# Tuning a nanobody against an AMP-binding enzyme domain

An exposed glutamate gave this site its character: it sat on a strand beside an aspartate, with a loop arginine nearby, so that opposite charges shared one small patch. The target was a protein from Pseudomonadota containing an AMP-binding enzyme C-terminal domain. Nothing was measured at the bench; all structures and binding outcomes were computational predictions.

Target sequence: MIISGGYNVYPKEVEDILNELNQIDETAVFGIPDNDLGERVAAAIVMVKNEQFNQVEIETFVNNKLARYKQPRRYVVLDSLPRNTMGKVQKNELRSKFSRP

Starting nanobody: QVQLQESGGGLVEAGGSLRLSCLGSGLIGSLNRLGWFRQAPGKEREFVASIRWKSGVTNYADSVKGRFTISRDNAKNTVYLQMSSLKPEDTAVYYCAGFGSSGDEVWGQGTQVTVSS

A model of the two together, with the target as the first chain:
């Protein structure tokens, strides 16, 4: 659970919406530190091969499906998500890598 | 809620082939990766193969490369494992599993594959 501006944001709800997009292969939603909100919503995106990342297109889709406070405020594009040997996504590694100013 | 159901296991002679199916119910696309694991009696469960649900990118354990093929049919919510050149050491309960990004971990109940000499 992410707490952004005093609102509860559940990564799975946001991930499920992003996963509706055929151009997105994998996604992970996590919180990163924010001076104003406490945390802000971030999304790591792995694109399907030969699909180009278009943040405006993704944000337009998300805006039609999620309340504004749930919407990712940062997108990062990766070749793959960090996973342990059991295949579980390591969101702590994403938070650590992308929380730095 | 996603549920997974395996089918297609059975008894087969060494050198033979089997095709396992894994039918998903619910929002299977929320599981970014699906795969097959197996557990022989007295052994740890081990990875066999995986597939990224959307892209179809595959990965295989070294012990099955060239003999097993994982595939999926998005329209049927189904993942397949085509097993060829089967060996007695492939005997195990085969599990379908799926993994999402928020700790989603779903396992089927397993299907027995027995390879006789």
């Amino acid at each position: 659970m992410i707490i952004s501006g005093g609102y509860n944001v559940y990564p799975k709800e946001v991930e499920d919406i992003l996963n509706e997009l055929n151009q997105i292969d994998e996604t992970a939603v996590f919180g990163i530190p924010d001076n104003d909100l406490g945390e802000r919503v971030a999304a790591a995106i792995v694109m399907v091969k030969n699909e180009q990342f278009n943040q405006v297109e993704i944000e337009t889709f998300v805006n039609n499906k999620l309340a504004r406070y749930k919407q990712p405020r940062r997108y990062v594009v990766l070749d793959s998500l960090p996973r342990n040997t059991m295949g579980k996504v390591q969101k702590n590694e994403l938070r650590s890598k992308f929380s730095r100013p | 809620q996603v549920q997974l159901q395996e089918s297609g296991g059975g008894l087969v002679e060494a050198g033979g082939s089997l095709r396992l199916s894994c039918l998903g119910s619910g929002l299977i696309g929320s599981l970014n990766r699906l795969g097959w694991f197996r557990q022989a009696p007295g052994k740890e469960r081990e990875f066999v193969a995986s597939i990224r649900w959307k892209s179809g990118v595959t990965n295989y354990a070294d012990s099955v490369k060239g003999r097993f093929t994982i595939s999926r049919d998005n329209a049927k919510n189904t993942v397949y494992l085509q097993m060829s050149s089967l060996k007695p050491e492939d005997t195990a309960v085969y599990y379908c599993a799926g993994f999402g990004s928020s700790g989603d971990e779903v396992w089927g109940q397993g299907t027995q594959v027995t390879v006789s000499s």

Both chains are numbered sequentially, without an antibody scheme. The nanobody's CDR1 and CDR2 met the acidic strand at target D25 and E26, while CDR3 reached target lysines K12, K88 and K91. A script chose substitutions in the nanobody, and each design was built on and compared with the current lead, initially the starting sequence.

## The acidic strand and the CDR3 loop

R52->F made the nanobody far less likely to bind, by the model. This CDR2 arginine had formed salt bridges with target D25 and E26, which an uncharged aromatic ring cannot do. The variant could not be placed reliably on the target, so the ring's own contacts were unknown.

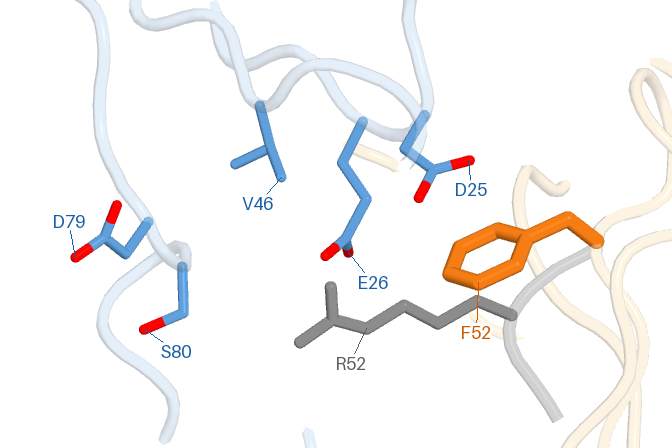
R52->F near target D25 and E26, with the old side chain in gray, the new one in orange and target residues in blue. Dashes in these pictures mark polar contacts in a single prediction; the description keeps to bonds found in a majority of the models.

With S102->Y/D104->M in CDR3, the predicted chance of binding fell sharply. S102 had hydrogen-bonded to target E15 and K91 while resting against K12, and D104 had paired with K12's charge. Added bulk or the lost acid could have been responsible, but no dependable complex emerged to separate them.

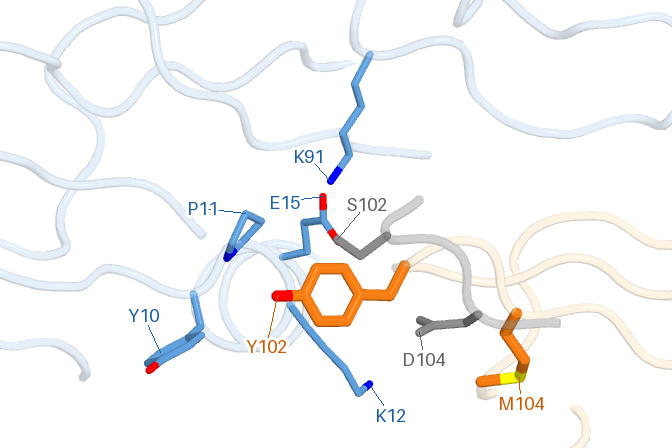
S102->Y/D104->M beside target K12, E15 and K91.

G100->E/S102->P, also in CDR3, was modelled as much less likely to bind. G100 had only grazed target V89. Glutamate added bulk and charge there, while proline removed the hydroxyl at 102 and constrained the backbone. The binding arrangement became uncertain, and neither substitution could be blamed alone.

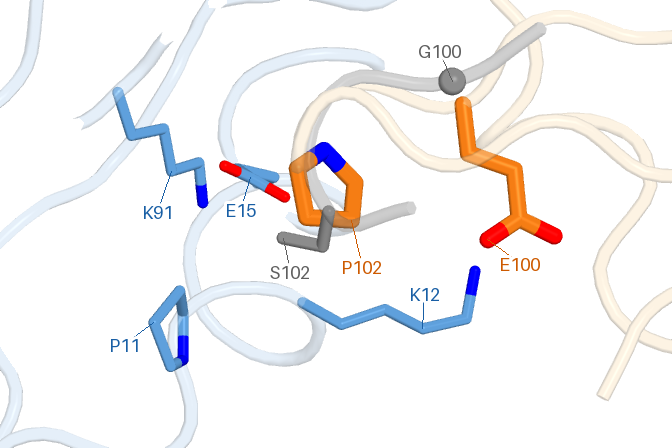
G100->E/S102->P with target K12, E15 and K91.

S101->A left the predicted likelihood of binding about where it was, and was not kept. Alanine gave up this CDR3 serine's hydrogen bond to the backbone of target T27. It still lay against A28 and bonded to K91 through its own backbone, suggesting that the hydroxyl was dispensable.

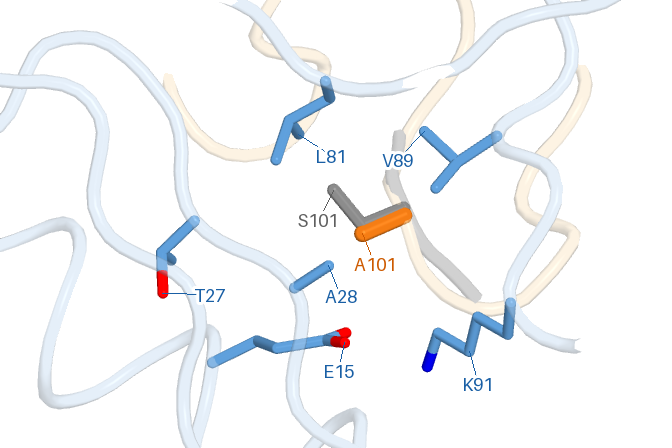
S101->A among target T27, A28, V89 and K91.

The model judged S30->N/S102->D far less likely to bind and found no convincing placement for it. S30, in CDR1, had merely brushed target K12, D16 and N19. Aspartate at 102 might have suited the lysines but repelled target E15. Every design replacing S102 had fared badly, although each carried a second substitution.

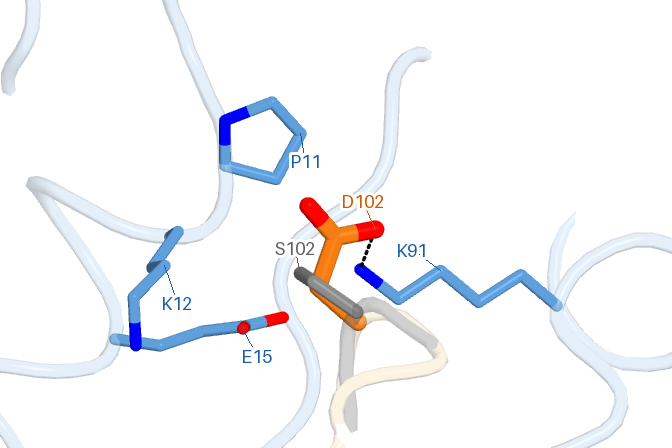
S102->D near target K12, E15 and K91.

## The mixed-charge patch and its neighbors

R33->N in CDR1 raised the predicted likelihood of binding and became the current lead. Arginine had made a salt bridge with target E26, but also held its positive charge close to target R83. Asparagine gave up the bridge and stayed against R83. Relief from repulsion may have outweighed the lost attraction in this setting.

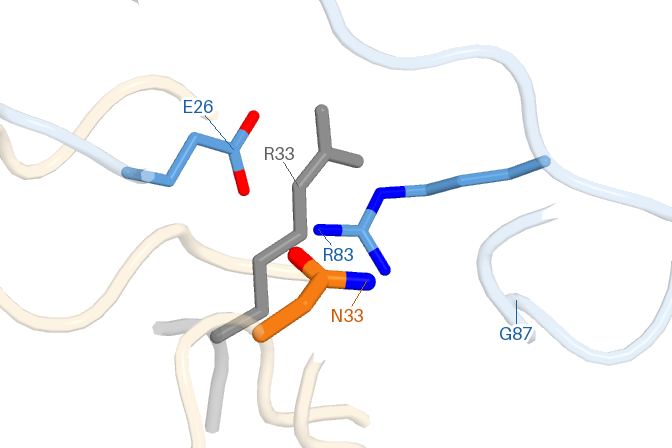
R33->N with target E26 and R83.

On this new background, R52->F made binding far less likely in the model. The salt bridges to target D25 and E26 were forfeited, and the nanobody had no well-defined position. With position 33 now neutral, the substitution removed the remaining arginine paired with those acids.

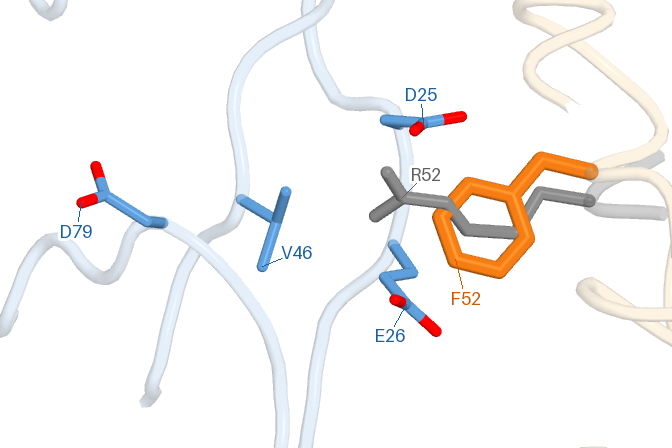
R52->F facing target D25 and E26.

S101->N was less likely to bind than the current lead, according to the model. Asparagine preserved the hydrogen bonds to target T27 and K91, but leaned on V89 instead of A28. Elsewhere, nanobody N32 lost contact with target E26, and S55 lost its backbone bond to target D25. The larger side chain may have nudged the whole nanobody out of position.

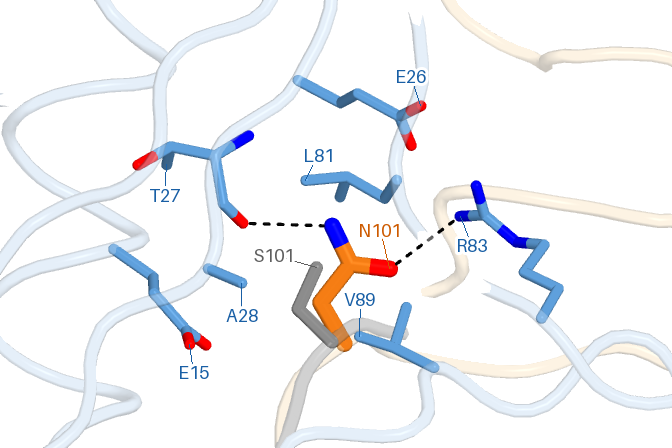
S101->N among target T27, A28 and V89.

For D104->G, the predicted chance of binding hardly moved, and the current lead stood. Aspartate had lain against target K12 and formed a salt bridge, whereas glycine made no lasting contact. Exposed ion pairs often contribute little because water competes for both partners, which may have applied here.

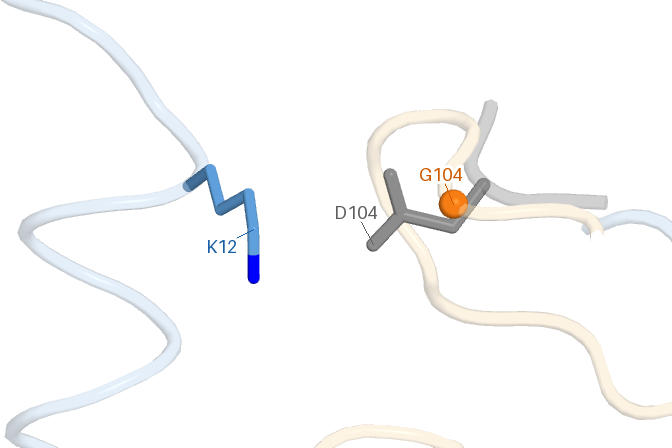
D104->G beside target K12.

S55->N/S101->T lowered the modelled likelihood of binding. S55 in CDR2 had hydrogen-bonded to target D25 through both its side chain and backbone, and S101 had fitted against A28. Both replacements were polar but larger. Crowding was plausible at either position, though the predicted complex was too uncertain to show it.

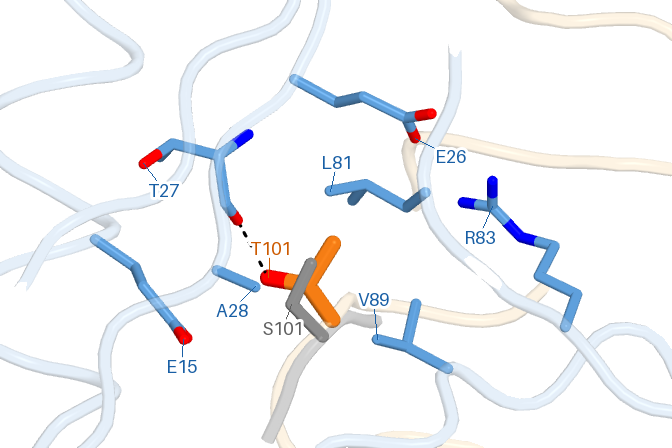
S101->T near target T27, A28 and V89.

N32->Q in CDR1 gave a design more likely to bind, by the model, and it took over as the current lead, retaining N33. In the previous lead, asparagine had simply rested against target E26. Glutamine kept that contact, settled against N19 and hydrogen-bonded to both N19 and the backbone of T27. Its extra methylene apparently let the amide reach between helix and strand.

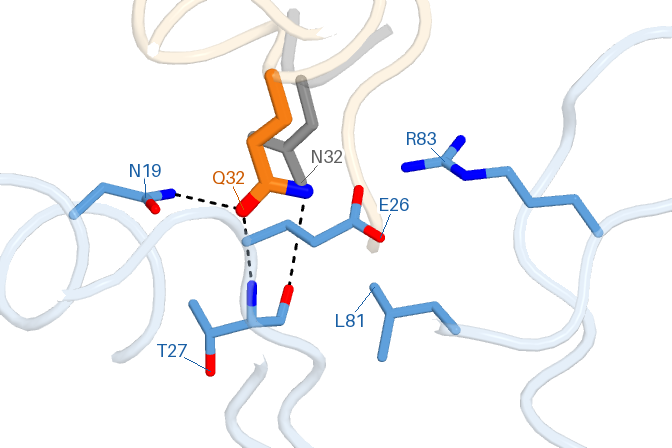
N32->Q with target N19, E26 and T27.

Binding was predicted to be less likely after N33->E. Glutamate turned asparagine's contact with target R83 into a salt bridge, seemingly a good exchange. The contacts did not explain the decline, though bringing another acid near target E26 may have carried a cost.

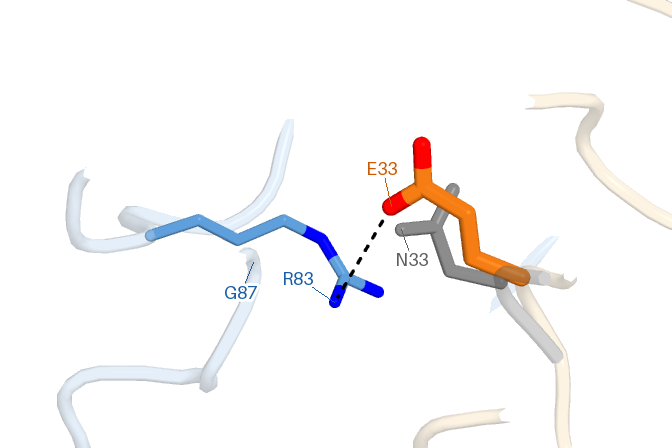
N33->E next to target R83 and G87.

## CDR2 and CDR1 along the strand

With Q32 in place, R52->F caused a steep drop in the predicted likelihood of binding. The ring lay against target E26 but could not replace the salt bridges to D25 and E26. The disturbance spread to CDR1: Q32 lost its hydrogen bond to target N19 and its contact with E26, and N33 parted from target R83.

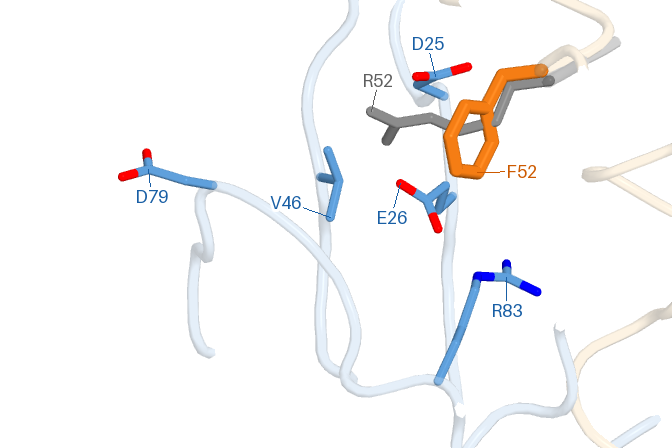
R52->F with target D25, E26 and R83.

G29->S was about as likely to bind as the current lead in the model, and was not carried forward. Neither residue at this CDR1 position made sustained contact with the target, so the added hydroxyl had no evident partner there.

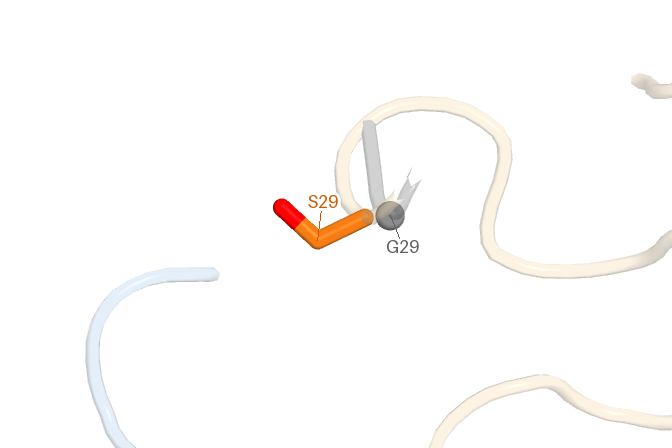
G29->S, with no target residue close enough to be drawn.

R52->A reduced the computed likelihood of binding. Alanine lost the salt bridges and only skimmed target D25 and E26. The decline was smaller than with phenylalanine, suggesting that losing the charge was costly and that a rigid hydrophobic ring beside the acids added a further penalty.

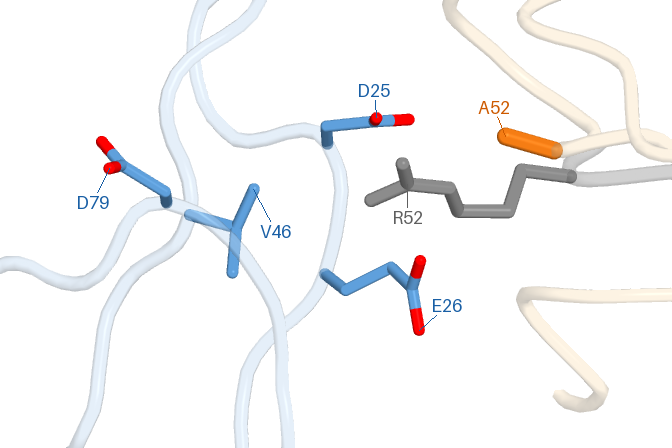
R52->A opposite target D25 and E26.

The model rated N33->R/S101->A more likely to bind, making it the current lead. R33 regained its salt bridge to target E26, along with its uneasy closeness to R83. A101 gave up the bond to target T27 but nestled against both A28 and V89, keeping its backbone bond to K91. Nanobody F99 gained a backbone hydrogen bond to target R83, while Q32 lost its bond to N19.

Neither substitution could take the credit alone. Before Q32 was introduced, alanine at 101 had been neutral and asparagine had beaten arginine at 33, so their effects appeared to depend on the surrounding residues.

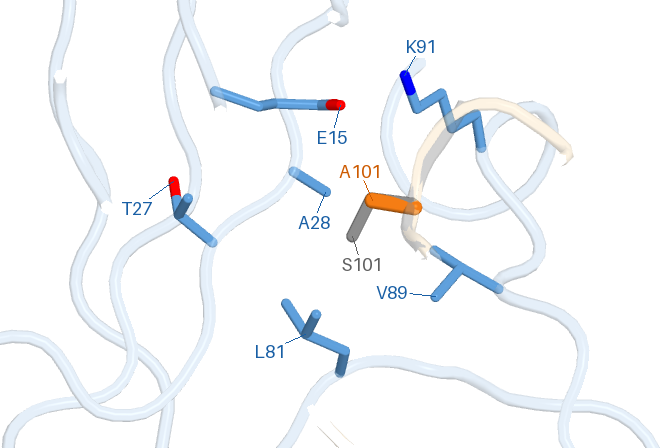
S101->A with target T27, A28, V89 and K91.

R52->F on this lead was far less likely to bind, by the model. Phenylalanine touched target E26 but lost the salt bridges and the contact with D25. Q32 also came away from target N19, and R33 lost its bridge to E26, so the neighboring arginine did not compensate.

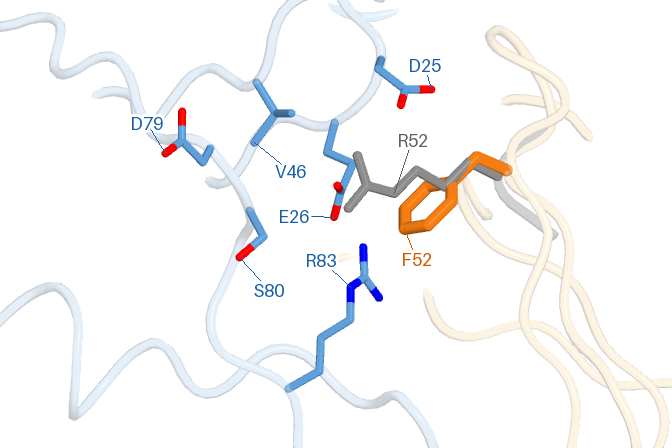
R52->F near target D25, E26 and R83.

## The whole interface

The best design overall was the lead produced by N33->R/S101->A. Because position 33 had returned to arginine, it differed from the start only by N32->Q/S101->A. The model considered it far more likely to bind than the starting nanobody, with moderate confidence in the interface.

Final nanobody: QVQLQESGGGLVEAGGSLRLSCLGSGLIGSLQRLGWFRQAPGKEREFVASIRWKSGVTNYADSVKGRFTISRDNAKNTVYLQMSSLKPEDTAVYYCAGFGASGDEVWGQGTQVTVSS

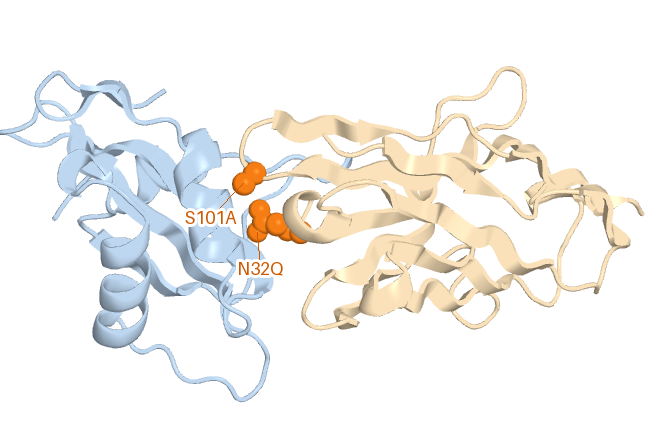
The final complex, with the target in pale blue, the nanobody in pale orange and side chains that differ from the start as orange spheres.

Above all, the predictions favored arginine at nanobody position 52, paired with target D25 and E26. They also favored glutamine at 32, long enough to span target N19, E26 and T27, and a small residue at 101 against target A28. Serine at 102, bonding to target E15 and K91, and serine at 55, bonding to D25, looked worth keeping, although neither was replaced alone. Position 33 accepted asparagine or arginine depending on context, while 29 and 104 tolerated glycine-serine and aspartate-glycine exchanges, respectively.

Other modelled contacts were never probed: K54 bonded to the target backbone at N19, L21 and I24, E105 paired with target K88, F99 lay along target G87 and K88, and framework residues F37 and W107 met target M86.

The predictions argued against an uncharged residue at 52, especially phenylalanine, against enlarging 101, and against an acid at 33, even one that formed a salt bridge. What they favored was positive charge at the acidic strand, a long polar side chain beside it, and compact residues at CDR3 positions 101 and 102.